Interviewer: The target is a carboxypeptidase regulatory-like domain-containing protein from Bordetella: MSSRFHQAKLACVAVAMLVASGAAWSQDGKPEVRTLGAISYVSGGVGHEEVTYMRSISSQYNLQLLFALSDGGAYVSDVDVRIKSESGQELMAVKSDGPMFYAKLPAGTYEVTATYGGKPQTRKATVADKGAASMKFSWAGPT

The starting binder is a nanobody: DVQLQASGGGSVQAGGSLRLSCVASQNLDDFYELGWYRQVPGSQRERVALIFLQWIDYAGSVEGRFTISRDNAKNSIYLQMNNLKPEDSAVYYCRAVGRGTYWGQGTQVTVSS

Backbone model:
């Protein structure tokens, strides 16, 4: 009558493998939140599902960026984002995964540089603990 | 089933103003992109003004003269067109993007010199 105990063990193993498979699939469709020191950030917005997700979390981020071509152009990804403190200390330098880029920064004033196609644009952003500074960076499209 | 009803077109002299309206059949928060496009015969539709979430953008040819806005309580999108030029003559279409892309019927704007 001992064969029934190893059958229960096999059922546990099967349940664990299903959970692992489900977890892997549930993560593939969402922009990943990342952390650098005191800063969290997330980039996405490629297609309807990612835009919907980014919208659903937007209240958690006090810096919100959009990247696009200037004359009715497409939204662009793979933008180099550099953020410096007002004193010039570099806090992050990352590549956007999509055309939307959200960051949570300590309250203060920052220098935000976005580079697309080797063309940097720099703006100052002042963020508070609540609310968001929103900015759009635009580049001329290809000729 | 999403429906958009555009209105407010007409004829004006150069330098005049018009306001276009577009009423959606559902809450505007169901869409992440709302906009106005225009088309002259023989050309493709071109973007005039766009609301993408909190971001607003204009075609360079209309910036400073046109203003896009929305009124969520009325499910309505507007295009205020000031200092109109003959080059602004076109059929104007509103557009909304959410789970799909939806277009309104056109409204004709004619600007005479």

How does it sit?

Designer: All structures and outcomes here are computed, not measured. Numbering is sequential along each chain. The binder's CDR2 lies against the target's strands, with F52 on V51, L66, Y75 and M100, and W55 beside Q64 to L66. CDR1 and CDR3 meet the target's helical face: Y32 touches H48 and V51, D29 forms a salt bridge with R55, and G98 and R99 contact H48. Each mutant is compared with the best design so far, the reference.

Interviewer: The first binder mutations are L53I, I56T and D57F. L53 rests on the target's R55 and M100, I56 has no stable contact, and D57 forms a salt bridge with K136. Should we expect improvement?

Designer: Yes, improvement is expected, and this becomes the reference. I53 keeps the same partners, T56 makes a backbone hydrogen bond to K136, and F57 lies against the target's L66, A68, G72, Y75 and K136. Covering that largely nonpolar patch may outweigh the salt bridge, but no single mutation can take the credit.

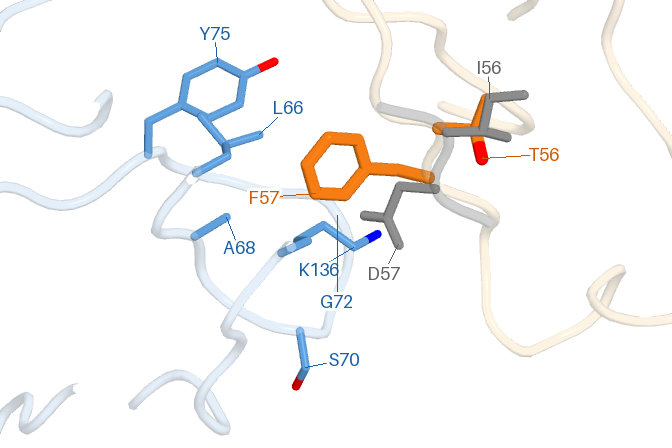
D57F and I56T near the target's L66, A68, Y75 and K136, with old side chains gray, new ones orange and target residues blue. Throughout, dashed lines are the polar contacts of just the one model drawn; the description keeps to bonds found in a majority of the models.

Interviewer: Take F52L, Q54L and F57W. Both phenylalanines touch the target's L66 and Y75, and Q54 hydrogen-bonds to its Q64 and S134. Favourable or unfavourable?

Designer: Strongly unfavourable in the prediction, with no reliable placement of the binder. Losing a ring, removing a polar group or enlarging the other ring could each be responsible.

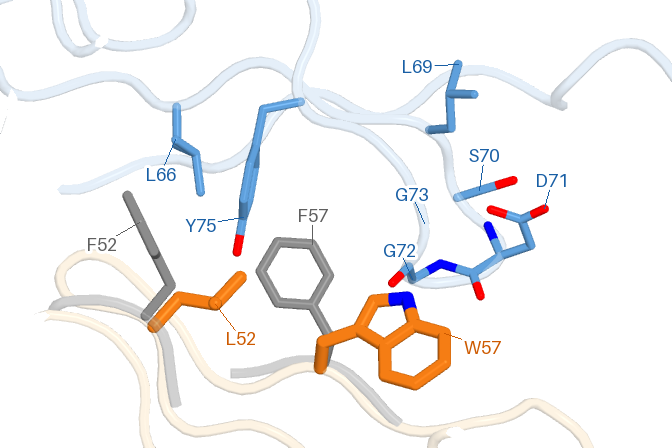
F57W and F52L, overlaid on the reference pose, near the target's L66, G72 and Y75.

Interviewer: The binder's L50 only grazes the target's Y75. How does L50W alter recognition?

Designer: Predicted recognition improves, so W50 is carried forward. It rests on the target's G72 and hydrogen-bonds to Y75. The larger ring probably reaches a loop that leucine could not, where glycine leaves the backbone accessible.

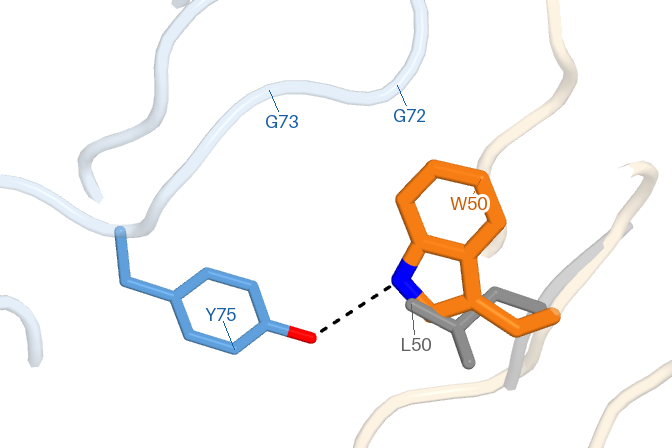
L50W beside the target's G72, G73 and Y75.

Interviewer: The binder's Y32 hydrogen-bonds to H48 and leans on H48, V51 and R55. Which way, if any, would Y32K move binding?

Designer: Downward, by prediction. Lysine only brushes those residues, and W50 loses its G72 and Y75 contacts. The binder's D29, F31 and I53 gain contacts, evidently not enough. A positive charge is probably unwelcome near the target's R55.

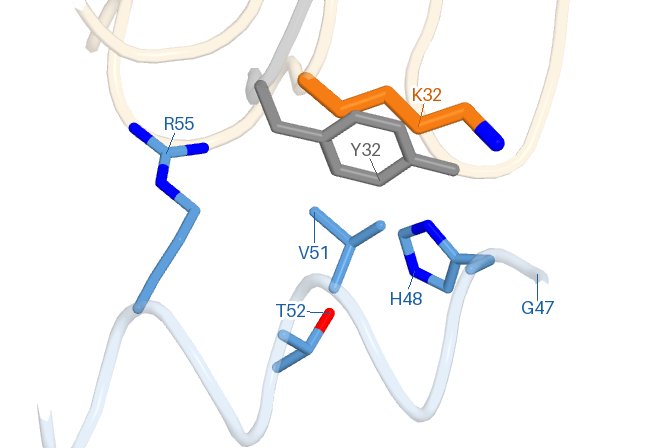
Y32K near the target's H48, V51 and R55.

Interviewer: Now F31L, F57Y and G98H. F31 skims the target's R55, F57 covers L66, A68, Y75 and K136, and G98's backbone bonds to H48. Does this mutant improve on the reference?

Designer: No, predicted binding declines steeply, and no dependable pose emerges. With all three CDRs changed at once, this mutant alone cannot identify the cause.

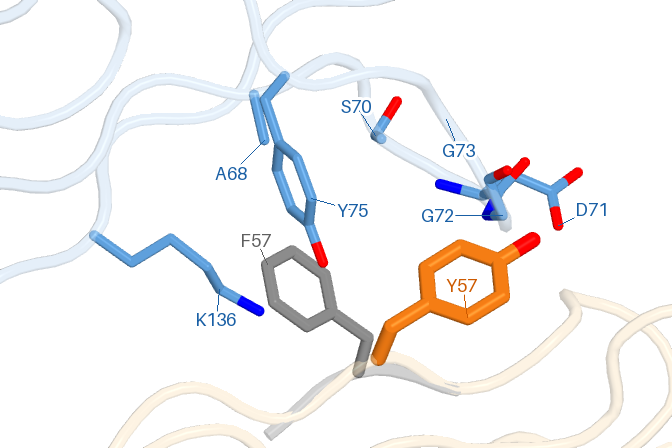
F57Y, overlaid on the reference pose, near the target's A68, Y75 and K136.

Interviewer: Consider W50L, W55F and F57D. W50 contacts the target's G72 and Y75, and F57 the patch around L66. W55 lies along Q64 to L66 and K136, hydrogen-bonding to S134 and the M135 backbone. Should we expect improvement?

Designer: No, expect a large decline, with the binder's position left uncertain. Two mutations restore starting residues, and the third removes tryptophan's hydrogen-bond donor. Their separate costs are unknown.

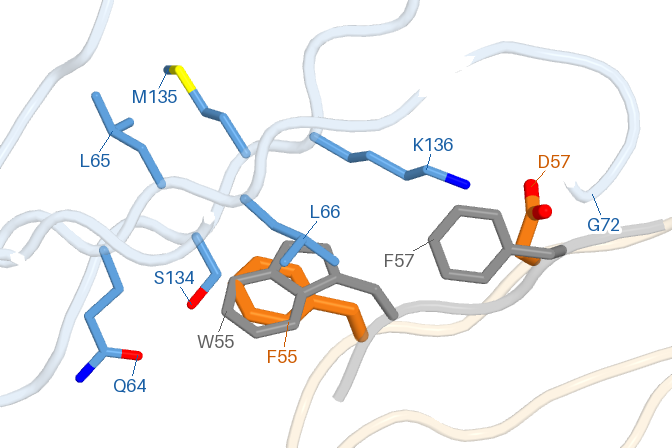
W55F and F57D near the target's L66, S134, M135 and K136.

Interviewer: In the reference, D29 bonds to the target's R55 through its backbone. Is D29E favourable or unfavourable?

Designer: Neither; it looks neutral in the prediction, and D29 stays. Glutamate keeps both the backbone bond and the charge, so the extra length seems to matter little.

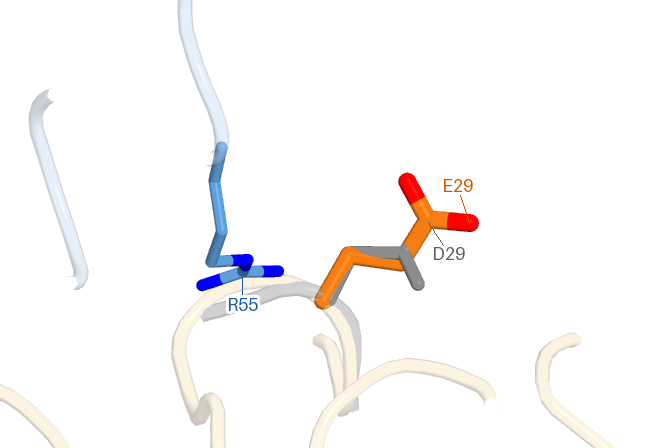
D29E beside the target's R55.

Interviewer: The binder's F52 sits among V51, L66, Y75 and M100. How does F52Y alter recognition?

Designer: Modelled recognition worsens. Tyrosine keeps L66 and Y75 but loses V51 and M100, and the binder's Y32 loses its bond to H48. The hydroxyl probably fits poorly in this hydrophobic cluster.

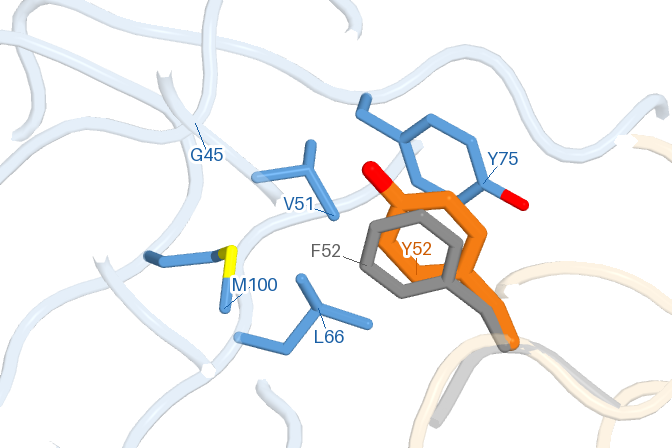
F52Y among the target's V51, L66, Y75 and M100.

Interviewer: The binder's I53 rests against R55 and M100. In what direction would I53K move binding?

Designer: Sharply downward in the prediction, with no trustworthy pose. Lysine would presumably put a positive charge beside arginine and methionine, where a nonpolar side chain lies comfortably.

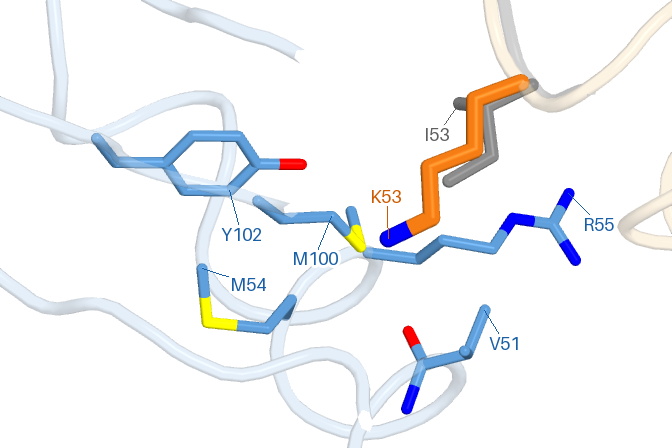
I53K, overlaid on the reference pose, near the target's V51, R55 and M100.

Interviewer: What about F57Y alone, replacing the ring on the target's L66, A68, Y75 and K136? Is binding better than the reference's?

Designer: No, predicted binding falls a long way, and the binder has no clear placement. One hydroxyl is enough, perhaps because it is crowded or buried without a partner. This could also account for the earlier failure alongside F31L and G98H, leaving those two unjudged.

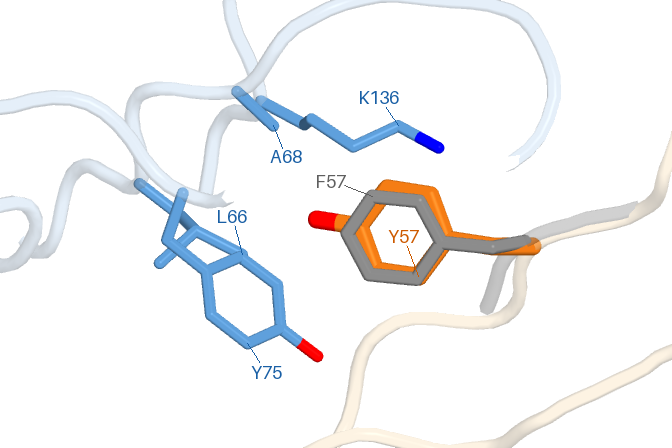
F57Y, overlaid on the reference pose, against the target's L66, A68, Y75 and K136.

Interviewer: The binder's Q54 hydrogen-bonds to Q64 and S134. With Q54Y, should we expect improvement?

Designer: No, expect a large decline. Tyrosine still bonds to the target's Q64 but merely rests against S134. Glutamine's compact amide seems better suited to bridging two polar partners, though the contacts don't fully explain so large a drop.

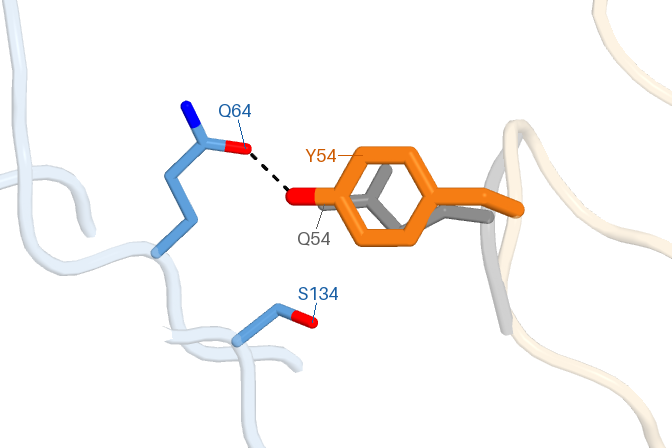
Q54Y beside the target's Q64 and S134.

Interviewer: W55 spans the target's Q64 to L66 and bonds to S134 and the M135 backbone. Is W55Y favourable or unfavourable?

Designer: Unfavourable, as predicted. Tyrosine touches L66 and S134 to K136 and bonds to the Q64 backbone, but gives up L65 and both original hydrogen bonds. A single ring apparently cannot match tryptophan's breadth and bonding geometry.

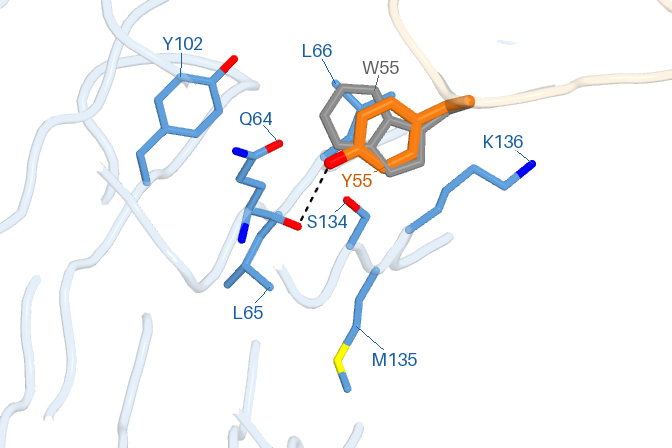
W55Y between the target's Q64 to L66 and S134 to K136.

Interviewer: Back to the binder's Y32, which bonds to H48 and also touches V51 and R55. How does Y32D alter recognition?

Designer: Predicted recognition improves, making this the reference. Aspartate keeps the H48 bond and the packing on H48 and V51. The binder's D29 and F31 gain links to R55 and I53 reaches V51, while R47 and G98 each lose a hydrogen bond. Those gains also appeared with lysine, so the likelier advantage is negative charge near H48 and R55.

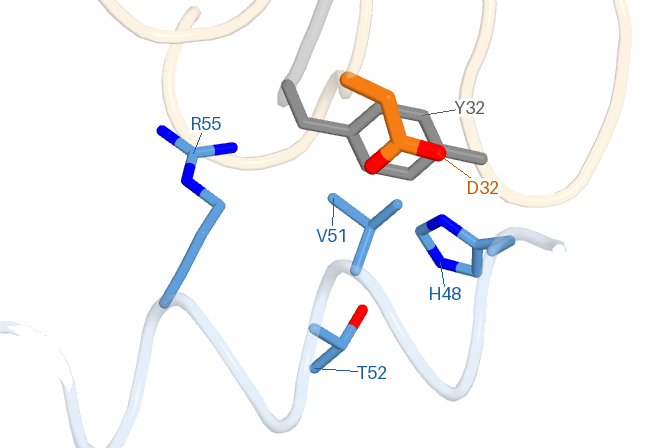
Y32D near the target's H48, V51 and R55.

Interviewer: W55 now also packs against the target's M135, keeping its other strand contacts. Which way would W55N move binding?

Designer: Far downward, according to the prediction, which settles on no convincing pose. Asparagine can hydrogen-bond but is probably too small and polar to cover these strands.

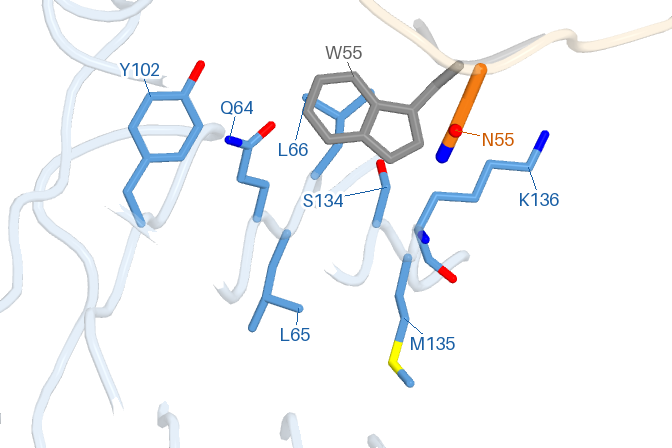
W55N, overlaid on the reference pose, near the target's Q64, L66, S134 and M135.

Interviewer: The binder's G98 now scarcely reaches H48. Does G98F improve on the reference?

Designer: No, predicted binding declines. F98 lies against the target's H48 and bonds to it through the backbone, but D29 loses its salt bridge to R55 and W55 its packing on M135. The added bulk may nudge the binder away from more useful contacts.

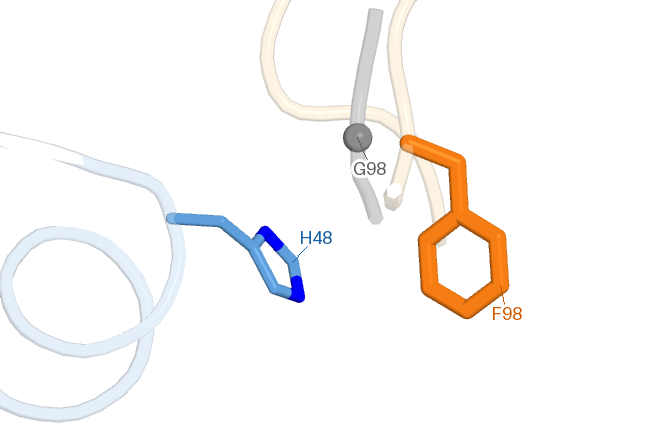
G98F beside the target's H48.

Interviewer: The binder's D32 bonds to H48 and packs against H48 and V51. Should we expect D32N to help?

Designer: No, expect a decline. Asparagine hydrogen-bonds to both H48 and R55 and still touches V51, though it stops packing on H48. Since the two side chains are nearly the same size, the lost charge is the likely cause, which fits the lysine result.

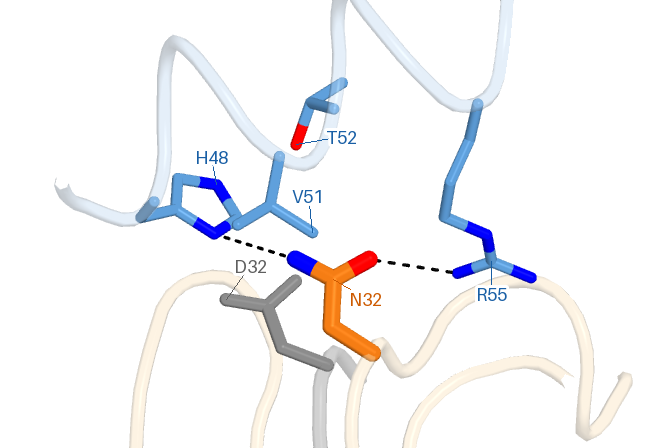
D32N near the target's H48, V51 and R55.

Interviewer: F52 still contacts the target's V51, L66, Y75 and M100. Is F52W favourable or unfavourable?

Designer: The prediction is unfavourable. Tryptophan keeps those partners, but the binder's W55 loses its packing on M135, and its R70 comes close to the target's like-charged R55. As with tyrosine, a ring larger or more polar than phenylalanine seems to disturb the fit.

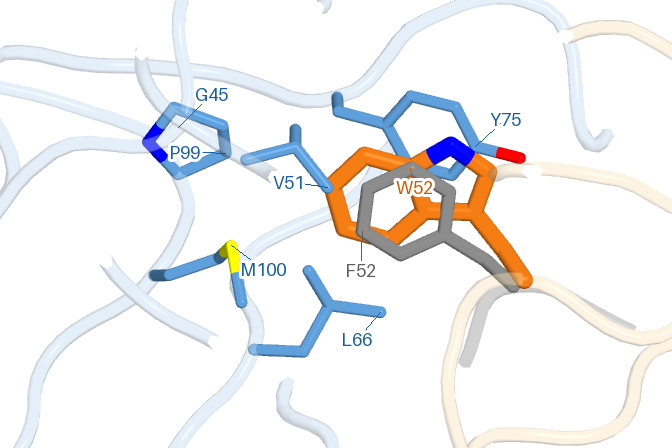
F52W among the target's V51, L66, Y75 and M100.

Interviewer: How does W55L alter recognition, given tryptophan's broad strand contacts and its bonds to the target's S134 and M135?

Designer: Modelled recognition worsens greatly. Leucine touches only L66, S134 and M135, without hydrogen bonds. The binder's I53 also loses V51, and F57 loses A68 and Y75. Hydrophobicity alone seems insufficient, and tryptophan may help seat its neighbours.

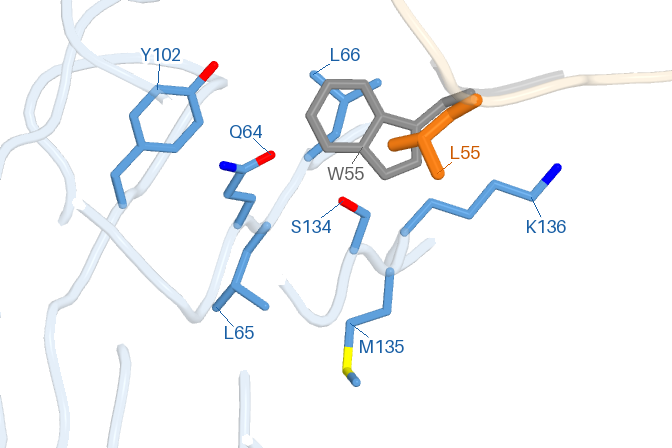
W55L near the target's L66, S134 and M135.

Interviewer: Which design comes out best overall?

Designer: The one carrying Y32D, L50W, L53I, I56T and D57F. Its predicted binding is far better than the starting design's, and its interface is modelled with confidence. Its sequence is: DVQLQASGGGSVQAGGSLRLSCVASQNLDDFDELGWYRQVPGSQRERVAWIFIQWTFYAGSVEGRFTISRDNAKNSIYLQMNNLKPEDSAVYYCRAVGRGTYWGQGTQVTVSS

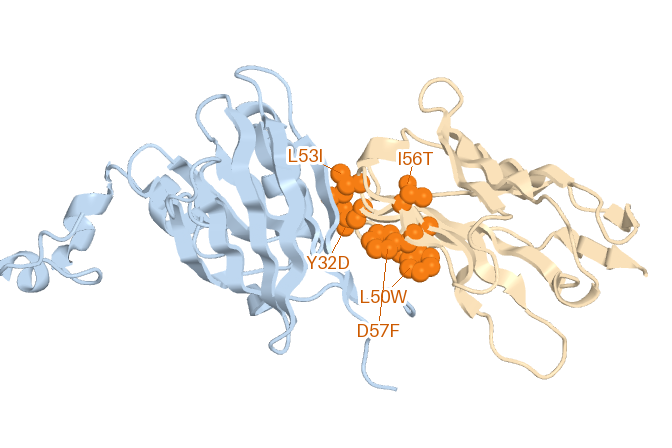
The whole final complex, with the target pale blue, the binder pale orange and side chains that differ from the start as orange spheres.

Interviewer: What does this target want from a binder?

Designer: The predictions favour an aromatic CDR2 with closely fitted side chains. The binder's W55 supplies a broad ring and hydrogen bonds across the target's strands. F52 and F57 suit the hydrophobic surface around L66 and Y75, and W50 reaches the glycine loop, resting on G73 in the final model. Position 53 favours a nonpolar side chain against V51, R55 and M100, and Q54 bridges Q64 and S134. T56 bonds through its backbone to K136, though its own contribution is never isolated.

In CDR1, they favour aspartate at 32, facing the target's H48 and near R55, while either acidic residue serves at 29. They argue against lysine at 32 or 53, tyrosine at 52, 54 or 57, tryptophan at 52, phenylalanine at 98, and smaller replacements for W55.